# Stepwise Mutation of a Nanobody Against a Bacterial LexA Family Protein

The target is a LexA family protein from Bacteria, and the binder is a nanobody; residues are numbered sequentially along each chain.

Target sequence: MAFGGCVRKMCWPDAYPAATYLVRIRGDSLRDLGILDGDIAVVDRSIEARQGQVVVAVVRGEFTAKVLMFEGGIPVLRAANADYPDIRLQPEEDLEVFGVVTSIVCRGLVAA

Starting nanobody, the first reference: EVQLVESGGGLVQAGGSLRLSCVASGITLSTYGVAWYRQPPGNERDWVATIYGSQKFYADSVKGRFTVSRDNAKNTLYLQMNSLEPEDTATYYCWDHERDIWGQGTLVTVSS

Here is the predicted structure of the unmutated complex.
């Protein structure tokens, strides 16, 4: 309880709890969307990802949270931070969309 | 010789369905990036749907109505088009990302 509280508006999808995951954001690649290091992303795996949505994806064996974009029908992962380059995939590279980020919550860690 | 050949186009009434096929010869269709595009008469070519590894992506205008799929044993990409509208009238092309090659196209005409 001791962490100084951060109160954010939160949307919780009551109808689909089994497809909902909580993921801690690391780094600042989504800073321009107000998504900061240590925020908790609410991820819905039942939603089909669309252009412009923040997704959690696996690329090159690693999880990343980025904005999903398309160039020539090919997915591109874009940071919301000009300091980071787009992740563009070579023809041999896989991409798995884990799920769509539907909301962000800020929380303090007890016992941190 | 390397080529992509589309088929299955034709004249259909609004609300109807068609299934397009694209058969590749001389190559195996790319695992990471095979797509359908369409070119309405007098207009630019628009992206429709992509298969990228295990992921399927759709343009907003066709989402929920079109389904892209592939049969690797037949080296064939499919587009199932349901609930067709006159605005879907176009020449439909398949595209392979790895080799950057296009088919010749198959004409779909949707009458009101």
């Amino acid at each position: 309880m001791a962490f100084g509280g951060c109160v954010r508006k939160m949307c919780w999808p009551d109808a689909y709890p089994a497809a909902t995951y909580l993921v801690r954001i690391r780094g600042d690649s989504l800073r321009d969307l107000g998504i900061l290091d240590g925020d908790i992303a609410v991820v819905d795996r039942s939603i089909e990802a669309r252009q412009g949505q923040v997704v959690v994806a696996v690329v090159r064996g690693e999880f990343t949270a980025k904005v999903l974009m398309f160039e020539g029908g090919i997915p591109v992962l874009r940071a919301a931070n000009a300091d980071y380059p787009d992740i563009r995939l070579q023809p041999e590279e896989d991409l798995e969309v884990f799920g769509v980020v539907t909301s962000i919550v800020c929380r303090g860690l007890v016992a941190a | 010789e390397v080529q992509l050949v589309e088929s299955g186009g034709g004249l259909v009434q609004a609300g109807g369905s068609l299934r397009l096929s694209c058969v590749a010869s001389g190559i195996t269709l790319s695992t990471y990036g095979v797509a359908w595009y369409r070119q309405p008469p007098g207009n630019e070519r628009d992206w429709v749907a992509t298969i990228y590894g295990s992921q399927k992506f759709y343009a907003d205008s066709v989402k929920g109505r079109f389904t892209v799929s592939r049969d690797n044993a037949k080296n064939t990409l499919y587009l199932q088009m349901n609930s067709l509208e006159p605005e879907d009238t176009a020449t439909y092309y398949c595209w392979d990302h790895e080799r950057d090659i296009w088919g010749q196209g198959t004409l779909v005409t949707v009458s009101s």

All structures and all binding outcomes below are computed by a model, and none is measured in the laboratory.

## 1. H97M

The first candidate carries the mutation H97M in CDR3, and it is expected to be a far weaker binder than the starting design. The reference stays as it is. In that reference, the binder's His97 packs against Ile74 and Pro91 of the target. With Met97 the model finds no placement it can trust, so the new contacts cannot be read. Methionine is hydrophobic but has no ring, and the loss of a flat aromatic side chain between Ile74 and Pro91 is a plausible reason for the drop.

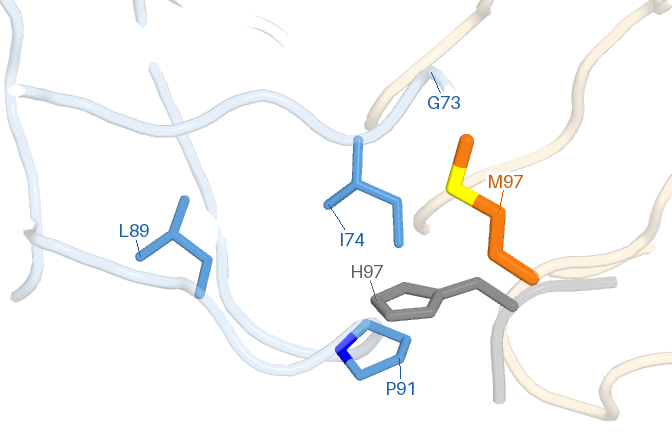
Close-up of H97M, with the old side chain in gray, the new one in orange, and target residues Gly73, Ile74, Leu89 and Pro91 in blue. Dashes in these pictures mark polar contacts in a single prediction; only those that persist from model to model count as bonds in the text.

## 2. Y32D

Y32D, in CDR1, ranks far worse than the reference, which is again retained. The binder's Tyr32 lies against a strongly acidic stretch of the target, touching Pro91, Glu92, Glu93 and Asp94. Asp32 leaves the modelled complex without a dependable pose. The likely reason is charge: aspartate brings a negative group to a place where the target already presents three of them, and it gives up the aromatic ring as well.

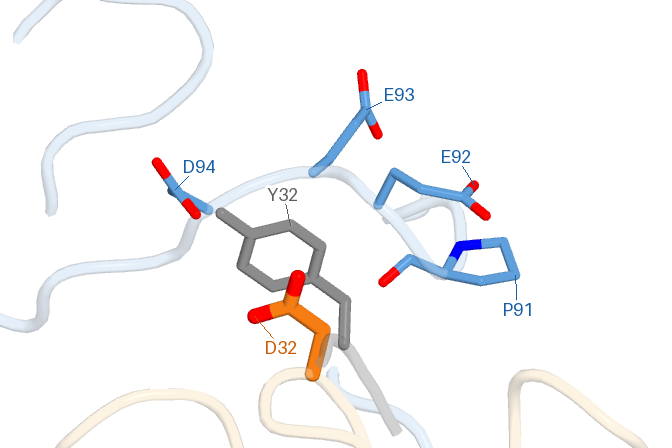
Close-up of Y32D, with target residues Pro91, Glu92, Glu93 and Asp94.

## 3. Y52L/F57W

This candidate joins two CDR2 mutations, Y52L and F57W. Its predicted affinity is much lower than that of the reference, so neither mutation is kept. In the reference, Tyr52 packs on the target's Ile74, Pro75, Leu89, Glu93, Asp94 and Leu95, and its side chain hydrogen-bonds to the backbone of Gln90 and Glu93. Phe57 sits nearby on Phe70, Pro75 and Val97. Neither new side chain can be placed with confidence. Leucine cannot form the hydrogen bonds of Tyr52, which may contribute, but the pair was tried together and the loss cannot be assigned to either mutation.

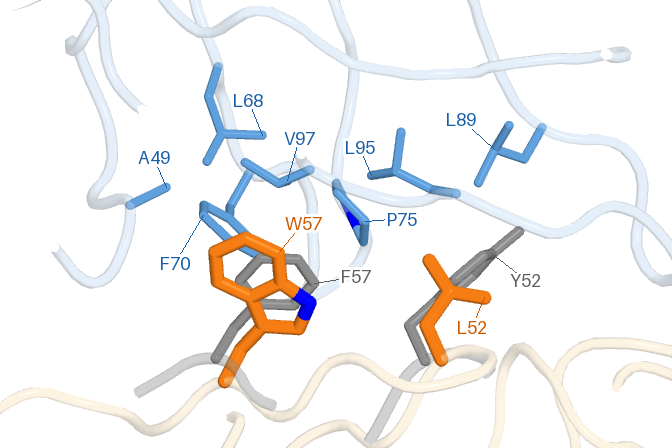
Close-up of Y52L/F57W, with target residues Ala49, Leu68, Phe70, Pro75, Leu89, Leu95 and Val97.

## 4. G33Y

G33Y places a large side chain in CDR1, and the candidate ranks far worse. The reference is unchanged. Gly33 has only a marginal contact with the target's Ile74, so little direct binding is at stake in the residue being replaced. The model gives no reliable position for Tyr33. Size is the simplest inference: glycine has no side chain, and a tyrosine here may need room that the interface does not offer. The contacts themselves do not show where a clash would fall.

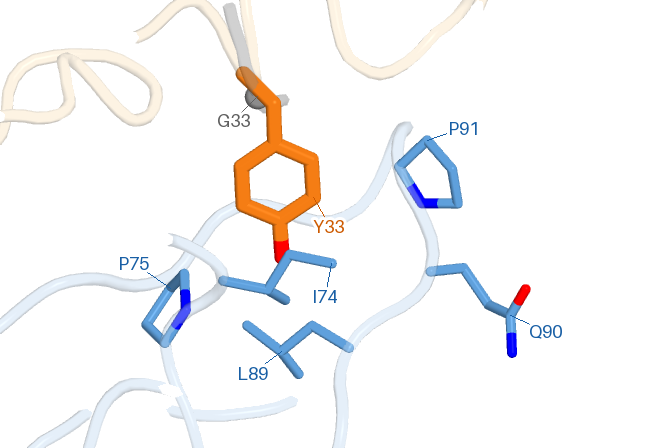
Close-up of G33Y, with target residues Ile74, Pro75, Leu89, Gln90 and Pro91.

## 5. Y52H

With Y52H in CDR2, the candidate is expected to be a far weaker binder, and the reference carries on unaltered. This time the new side chain is resolved. His52 still packs on the target's Pro75, Asp94 and Leu95, but the contacts of Tyr52 with Ile74, Leu89 and Glu93 are gone, as are its hydrogen bonds to the backbone of Gln90 and Glu93. Histidine is aromatic and polar but smaller than tyrosine, which probably explains why it covers less of this mostly hydrophobic patch.

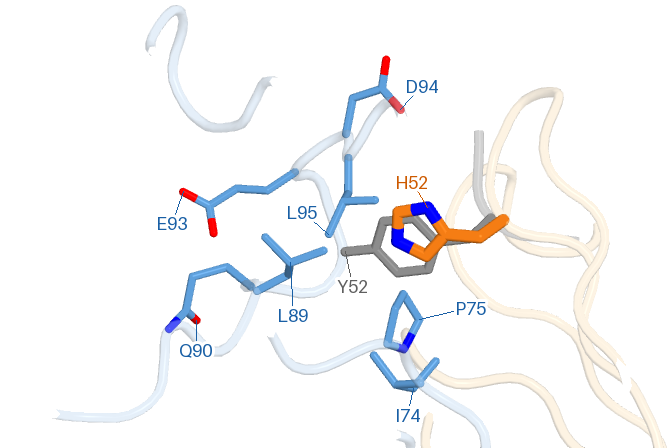
Close-up of Y52H, with target residues Ile74, Pro75, Leu89, Gln90, Glu93, Asp94 and Leu95.

## 6. Y58T

Y58T, at the end of CDR2, gives a candidate that ranks better than the reference and replaces it. Tyr58 had only a glancing contact with Glu48 of the target. Thr58 makes two hydrogen bonds to that same residue, one through its side chain and one through its own backbone. A small side chain with a hydroxyl group seems to suit this position: it can bond to the acidic Glu48, where the larger tyrosine gained almost nothing.

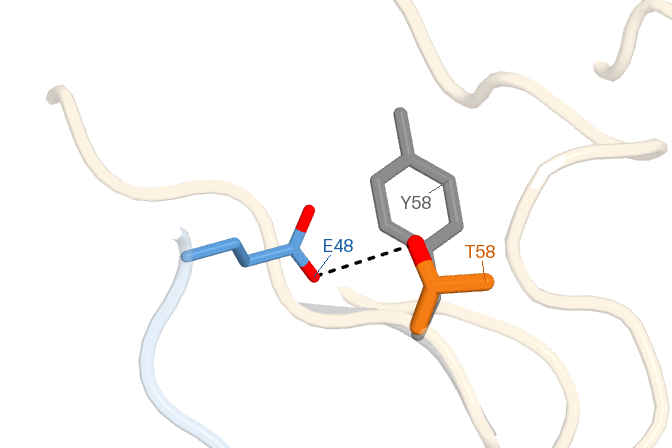
Close-up of Y58T, with target residue Glu48.

## 7. Y32F

Y32F returns to CDR1, now in the Thr58 background, and its predicted affinity is essentially level with that of the reference. With no gain, the mutation is not carried forward. Phe32 packs on the same four target residues as Tyr32 did: Pro91, Glu92, Glu93 and Asp94. The two side chains differ only by a hydroxyl group, so the result suggests that the ring does the work here and the hydroxyl adds little.

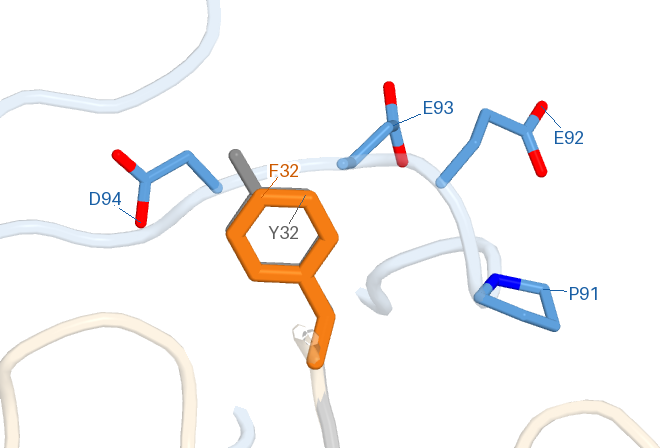
Close-up of Y32F, with target residues Pro91, Glu92, Glu93 and Asp94.

## 8. F57I

F57I, in CDR2, yields a candidate that ranks far worse, and the reference stands. In the current reference, Phe57 packs on a hydrophobic surface of the target made by Leu68, Phe70, Pro75 and Val97. No convincing pose emerges with Ile57. Isoleucine is also hydrophobic, so greasiness alone does not seem to be enough; the flat aromatic ring of phenylalanine is probably what this surface favors.

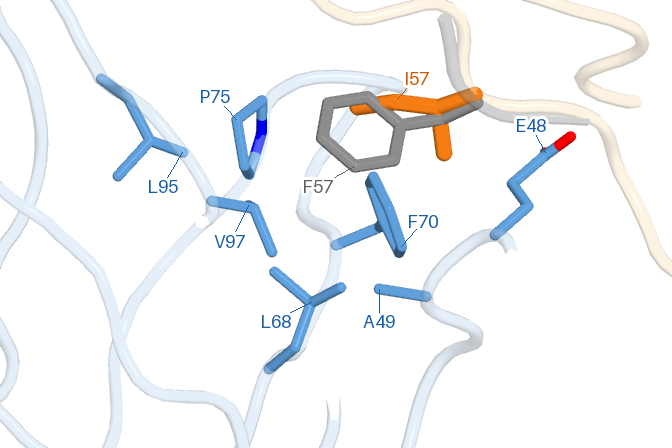
Close-up of F57I, the variant laid onto the earlier design's pose, with target residues Glu48, Ala49, Leu68, Phe70, Pro75, Leu95 and Val97.

## 9. Y52H

Y52H is tried again, this time alongside Thr58. The candidate is expected to be a weaker binder than the reference, although the gap is smaller than it was in the starting design. The mutation is again left out. The contacts change as before: His52 keeps Pro75, Asp94 and Leu95 of the target, and loses Ile74, Leu89, Glu93 and both hydrogen bonds to the backbone. The smaller, differently shaped ring remains the likely reason. Why the penalty is milder here is not explained by the contacts.

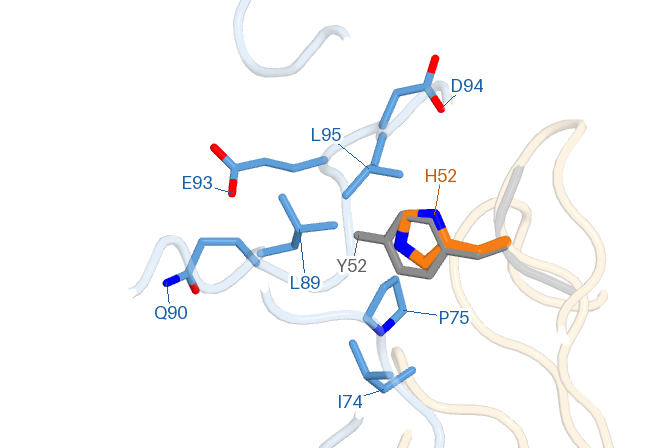
Close-up of Y52H in the Thr58 background, with target residues Ile74, Pro75, Leu89, Gln90, Glu93, Asp94 and Leu95.

## 10. S30P/T50D

S30P in CDR1 and T50D in CDR2 are introduced together, and predicted affinity falls far below the reference, which is kept. Ser30 has no lasting contact with the target at this stage. Thr50 packs on Gly73 and hydrogen-bonds to its backbone through the side chain. Both new residues lack a trustworthy placement. Asp50 would bring a negative charge to a spot where the only recorded partner is an uncharged glycine, a possible cause, but nothing here separates its effect from that of Pro30.

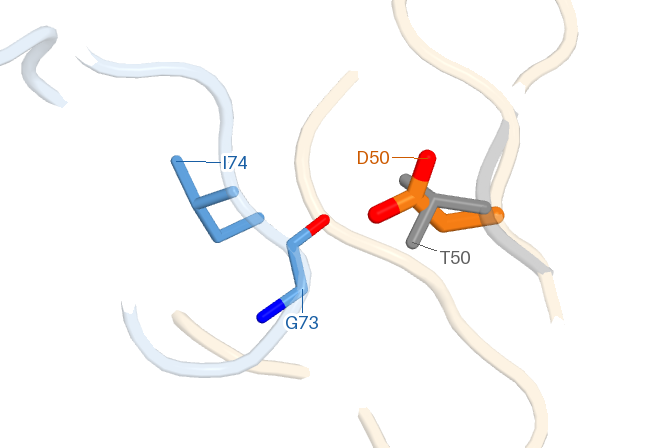
Close-up of T50D, the variant laid onto the earlier design's pose, with target residues Gly73 and Ile74.

## 11. T58V

T58V tests the newly acquired threonine, and the candidate ranks worse than the reference. Thr58 therefore remains. Valine is close to threonine in size but has a methyl group in place of the hydroxyl. The two hydrogen bonds to the target's Glu48 vanish, including the one made by the backbone of residue 58, and Val58 has no steady contact in their place. Because the two side chains are so similar in bulk, the loss of polarity is the natural explanation.

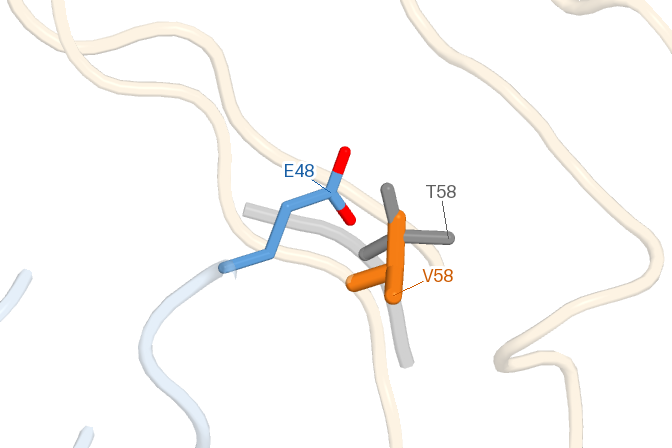
Close-up of T58V, with target residue Glu48.

## 12. Y52F

Y52F removes only a hydroxyl group from CDR2, yet the candidate is expected to be a far weaker binder. The reference holds. Phe52 still packs on the target's Ile74, Pro75, Leu89 and Leu95, so the hydrophobic part of the contact survives. What disappears is the packing on Glu93 and Asp94 and the hydrogen bonds to the backbone of Gln90 and Glu93. In this background, the polar end of Tyr52 appears to matter as much as its ring.

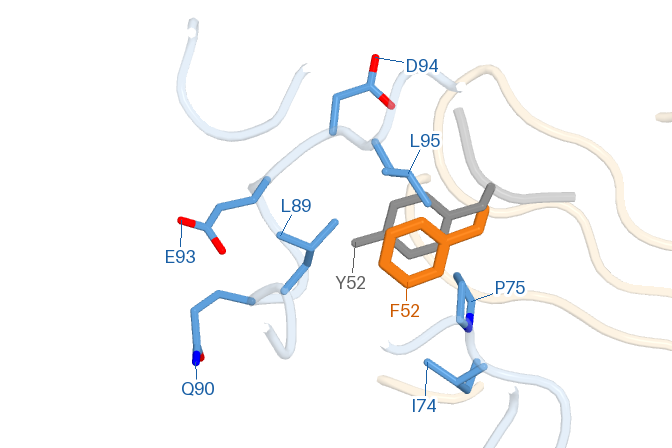
Close-up of Y52F, with target residues Ile74, Pro75, Leu89, Gln90, Glu93, Asp94 and Leu95.

## 13. Y32L/Y52F

Here Y32L in CDR1 accompanies Y52F in CDR2, and the double mutant ranks far worse, leaving the reference in place. Leu32 keeps the target's Glu92, Glu93 and Asp94 but no longer reaches Pro91. Phe52 retains Ile74, Pro75, Leu89, Asp94 and Leu95, again without the hydrogen bonds of Tyr52. Since Y52F alone already gives a large predicted loss, it may account for most of this one; the share due to Leu32 cannot be isolated.

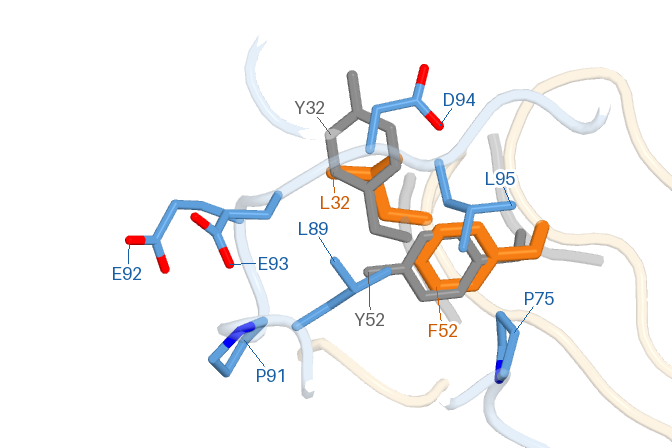
Close-up of Y32L/Y52F, with target residues Pro75, Leu89, Pro91, Glu92, Glu93, Asp94 and Leu95.

## 14. F57V

F57V gives a candidate with far lower predicted affinity, and Phe57 is retained. The side chain being replaced packs on the target's Leu68, Phe70, Pro75 and Val97. The model cannot settle on a pose with Val57. Valine is hydrophobic, but it is small and has no ring, so it probably leaves much of this surface uncovered. The outcome matches that of isoleucine at the same position.

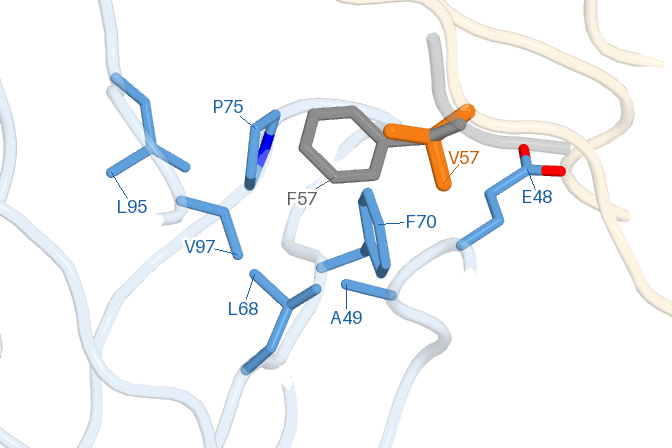
Close-up of F57V, with target residues Glu48, Ala49, Leu68, Phe70, Pro75, Leu95 and Val97.

## 15. Y52N

Y52N ranks far worse than the reference, and Tyr52 stays. It stands to lose packing on the target's Ile74, Pro75, Leu89, Glu93, Asp94 and Leu95, together with the hydrogen bonds to the backbone of Gln90 and Glu93. The modelled position of Asn52 is too uncertain to say which of these remain. Asparagine is polar and small, so it is likely a poor match for the hydrophobic residues in this patch, whatever hydrogen bonds it might offer.

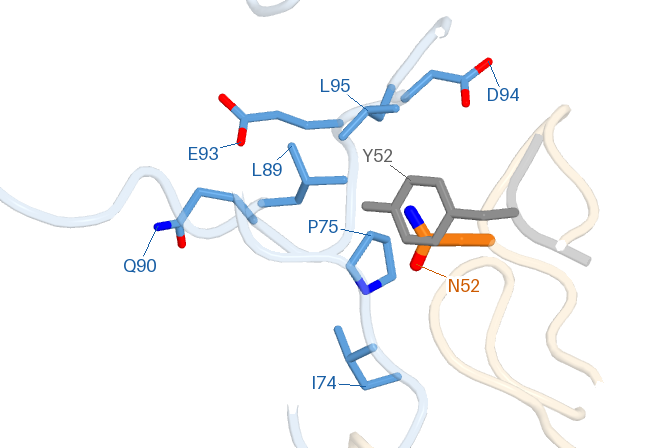
Close-up of Y52N, with target residues Ile74, Pro75, Leu89, Gln90, Glu93, Asp94 and Leu95.

## 16. H97F/E98W

Two neighboring CDR3 mutations, H97F and E98W, come together in this candidate, which is expected to be a stronger binder and becomes the new reference. Phe97 packs on the target's Ile74 but gives up the contact His97 had with Pro91. Trp98 covers Leu89, Gln90 and Pro91, where Glu98 touched only Pro91. There are costs elsewhere: Tyr37 loses its hydrogen bond to the backbone of Gly73, and Tyr52 loses its packing on Ile74 and its hydrogen bond to the backbone of Gln90. The broad aromatic surface of Trp98 may outweigh these losses, though the pair was not split and the credit stays shared.

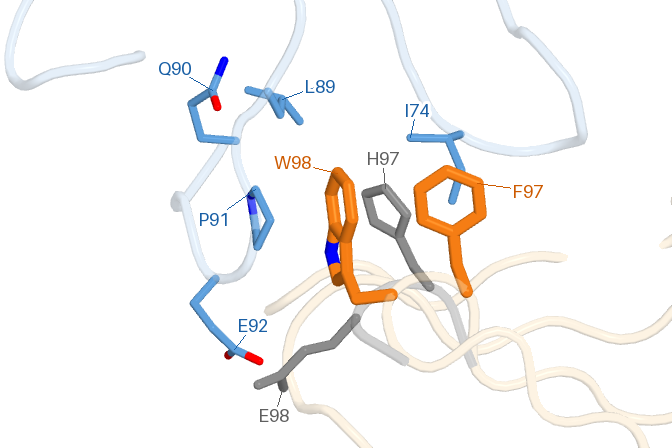
Close-up of H97F/E98W, with target residues Ile74, Leu89, Gln90, Pro91 and Glu92.

## 17. Y52V

Y52V is tried in the background of Phe97 and Trp98, and the candidate ranks better than the reference and takes its place. Tyr52 had by now a reduced role, packing on the target's Pro75, Leu89 and Leu95 with one hydrogen bond to the backbone of Glu93. Val52 touches only Pro75 and Asp94, so its own contacts do not explain the gain. The change appears in CDR1 instead, where the side chain of Ser30 and the backbones of Thr31 and Tyr32 now hydrogen-bond to Glu92. These new polar contacts with an acidic residue may compensate for what Tyr52 gave up.

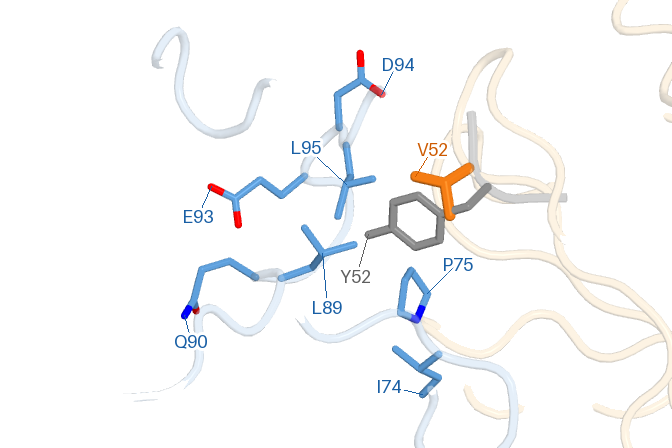
Close-up of Y52V, with target residues Ile74, Pro75, Leu89, Gln90, Glu93, Asp94 and Leu95.

## The best-ranked design

The last reference is the best design overall. It carries Y52V, Y58T, H97F and E98W, and its predicted affinity is far higher than that of the starting nanobody.

Final nanobody: EVQLVESGGGLVQAGGSLRLSCVASGITLSTYGVAWYRQPPGNERDWVATIVGSQKFTADSVKGRFTVSRDNAKNTLYLQMNSLEPEDTATYYCWDFWRDIWGQGTLVTVSS

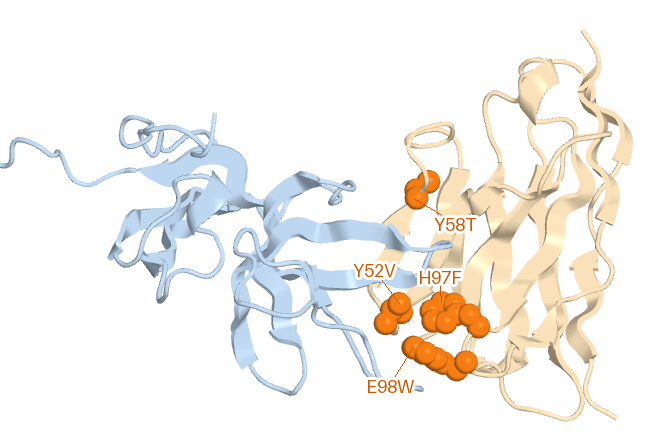
The whole final complex, with the target in pale blue, the binder in pale orange, and the side chains that differ from the start as orange spheres.

## What this target wants from a binder

The predictions favor a binder that covers the target's hydrophobic patches with aromatic side chains and meets its acidic residues with hydrogen bonds or positive charge. Phe57 is the clearest hydrophobic anchor. It lies on Leu68, Phe70, Pro75, Leu95 and Val97 in the final model, and isoleucine and valine both fall far short there; tryptophan also fails, but only in a pair with Y52L.

Position 32 favors an aromatic ring beside Glu92, Glu93 and Asp94. Tyrosine and phenylalanine are predicted to be equivalent, while aspartate is strongly disfavored. At position 58 a small side chain with a hydroxyl is preferred, since threonine bonds to Glu48 and valine does not. Gly33 is best left without a side chain, judging by the one replacement tried.

Position 52 depends on its surroundings. With the original CDR3, tyrosine outranks histidine, phenylalanine and asparagine; once Phe97 and Trp98 are present, valine ranks higher still. A residue is therefore worth testing again after its neighbors change. In CDR3, aromatic residues at 97 and 98 are favored as a pair over Ile74, Leu89, Gln90 and Pro91, while methionine alone at 97 is not.

Charge deserves equal care. In the final model, the binder's Arg99 forms a salt bridge with Glu92 and its Asp60 forms one with Arg50, whereas Lys63 sits close to Arg50 with the same charge. None of these three was mutated, so their value is inferred from the contacts alone. The predictions advise against adding negative charge near Glu92, Glu93 and Asp94. They also give reason for caution about aspartate at position 50, where threonine bonds to the backbone of Gly73, although that mutation was tried only together with S30P.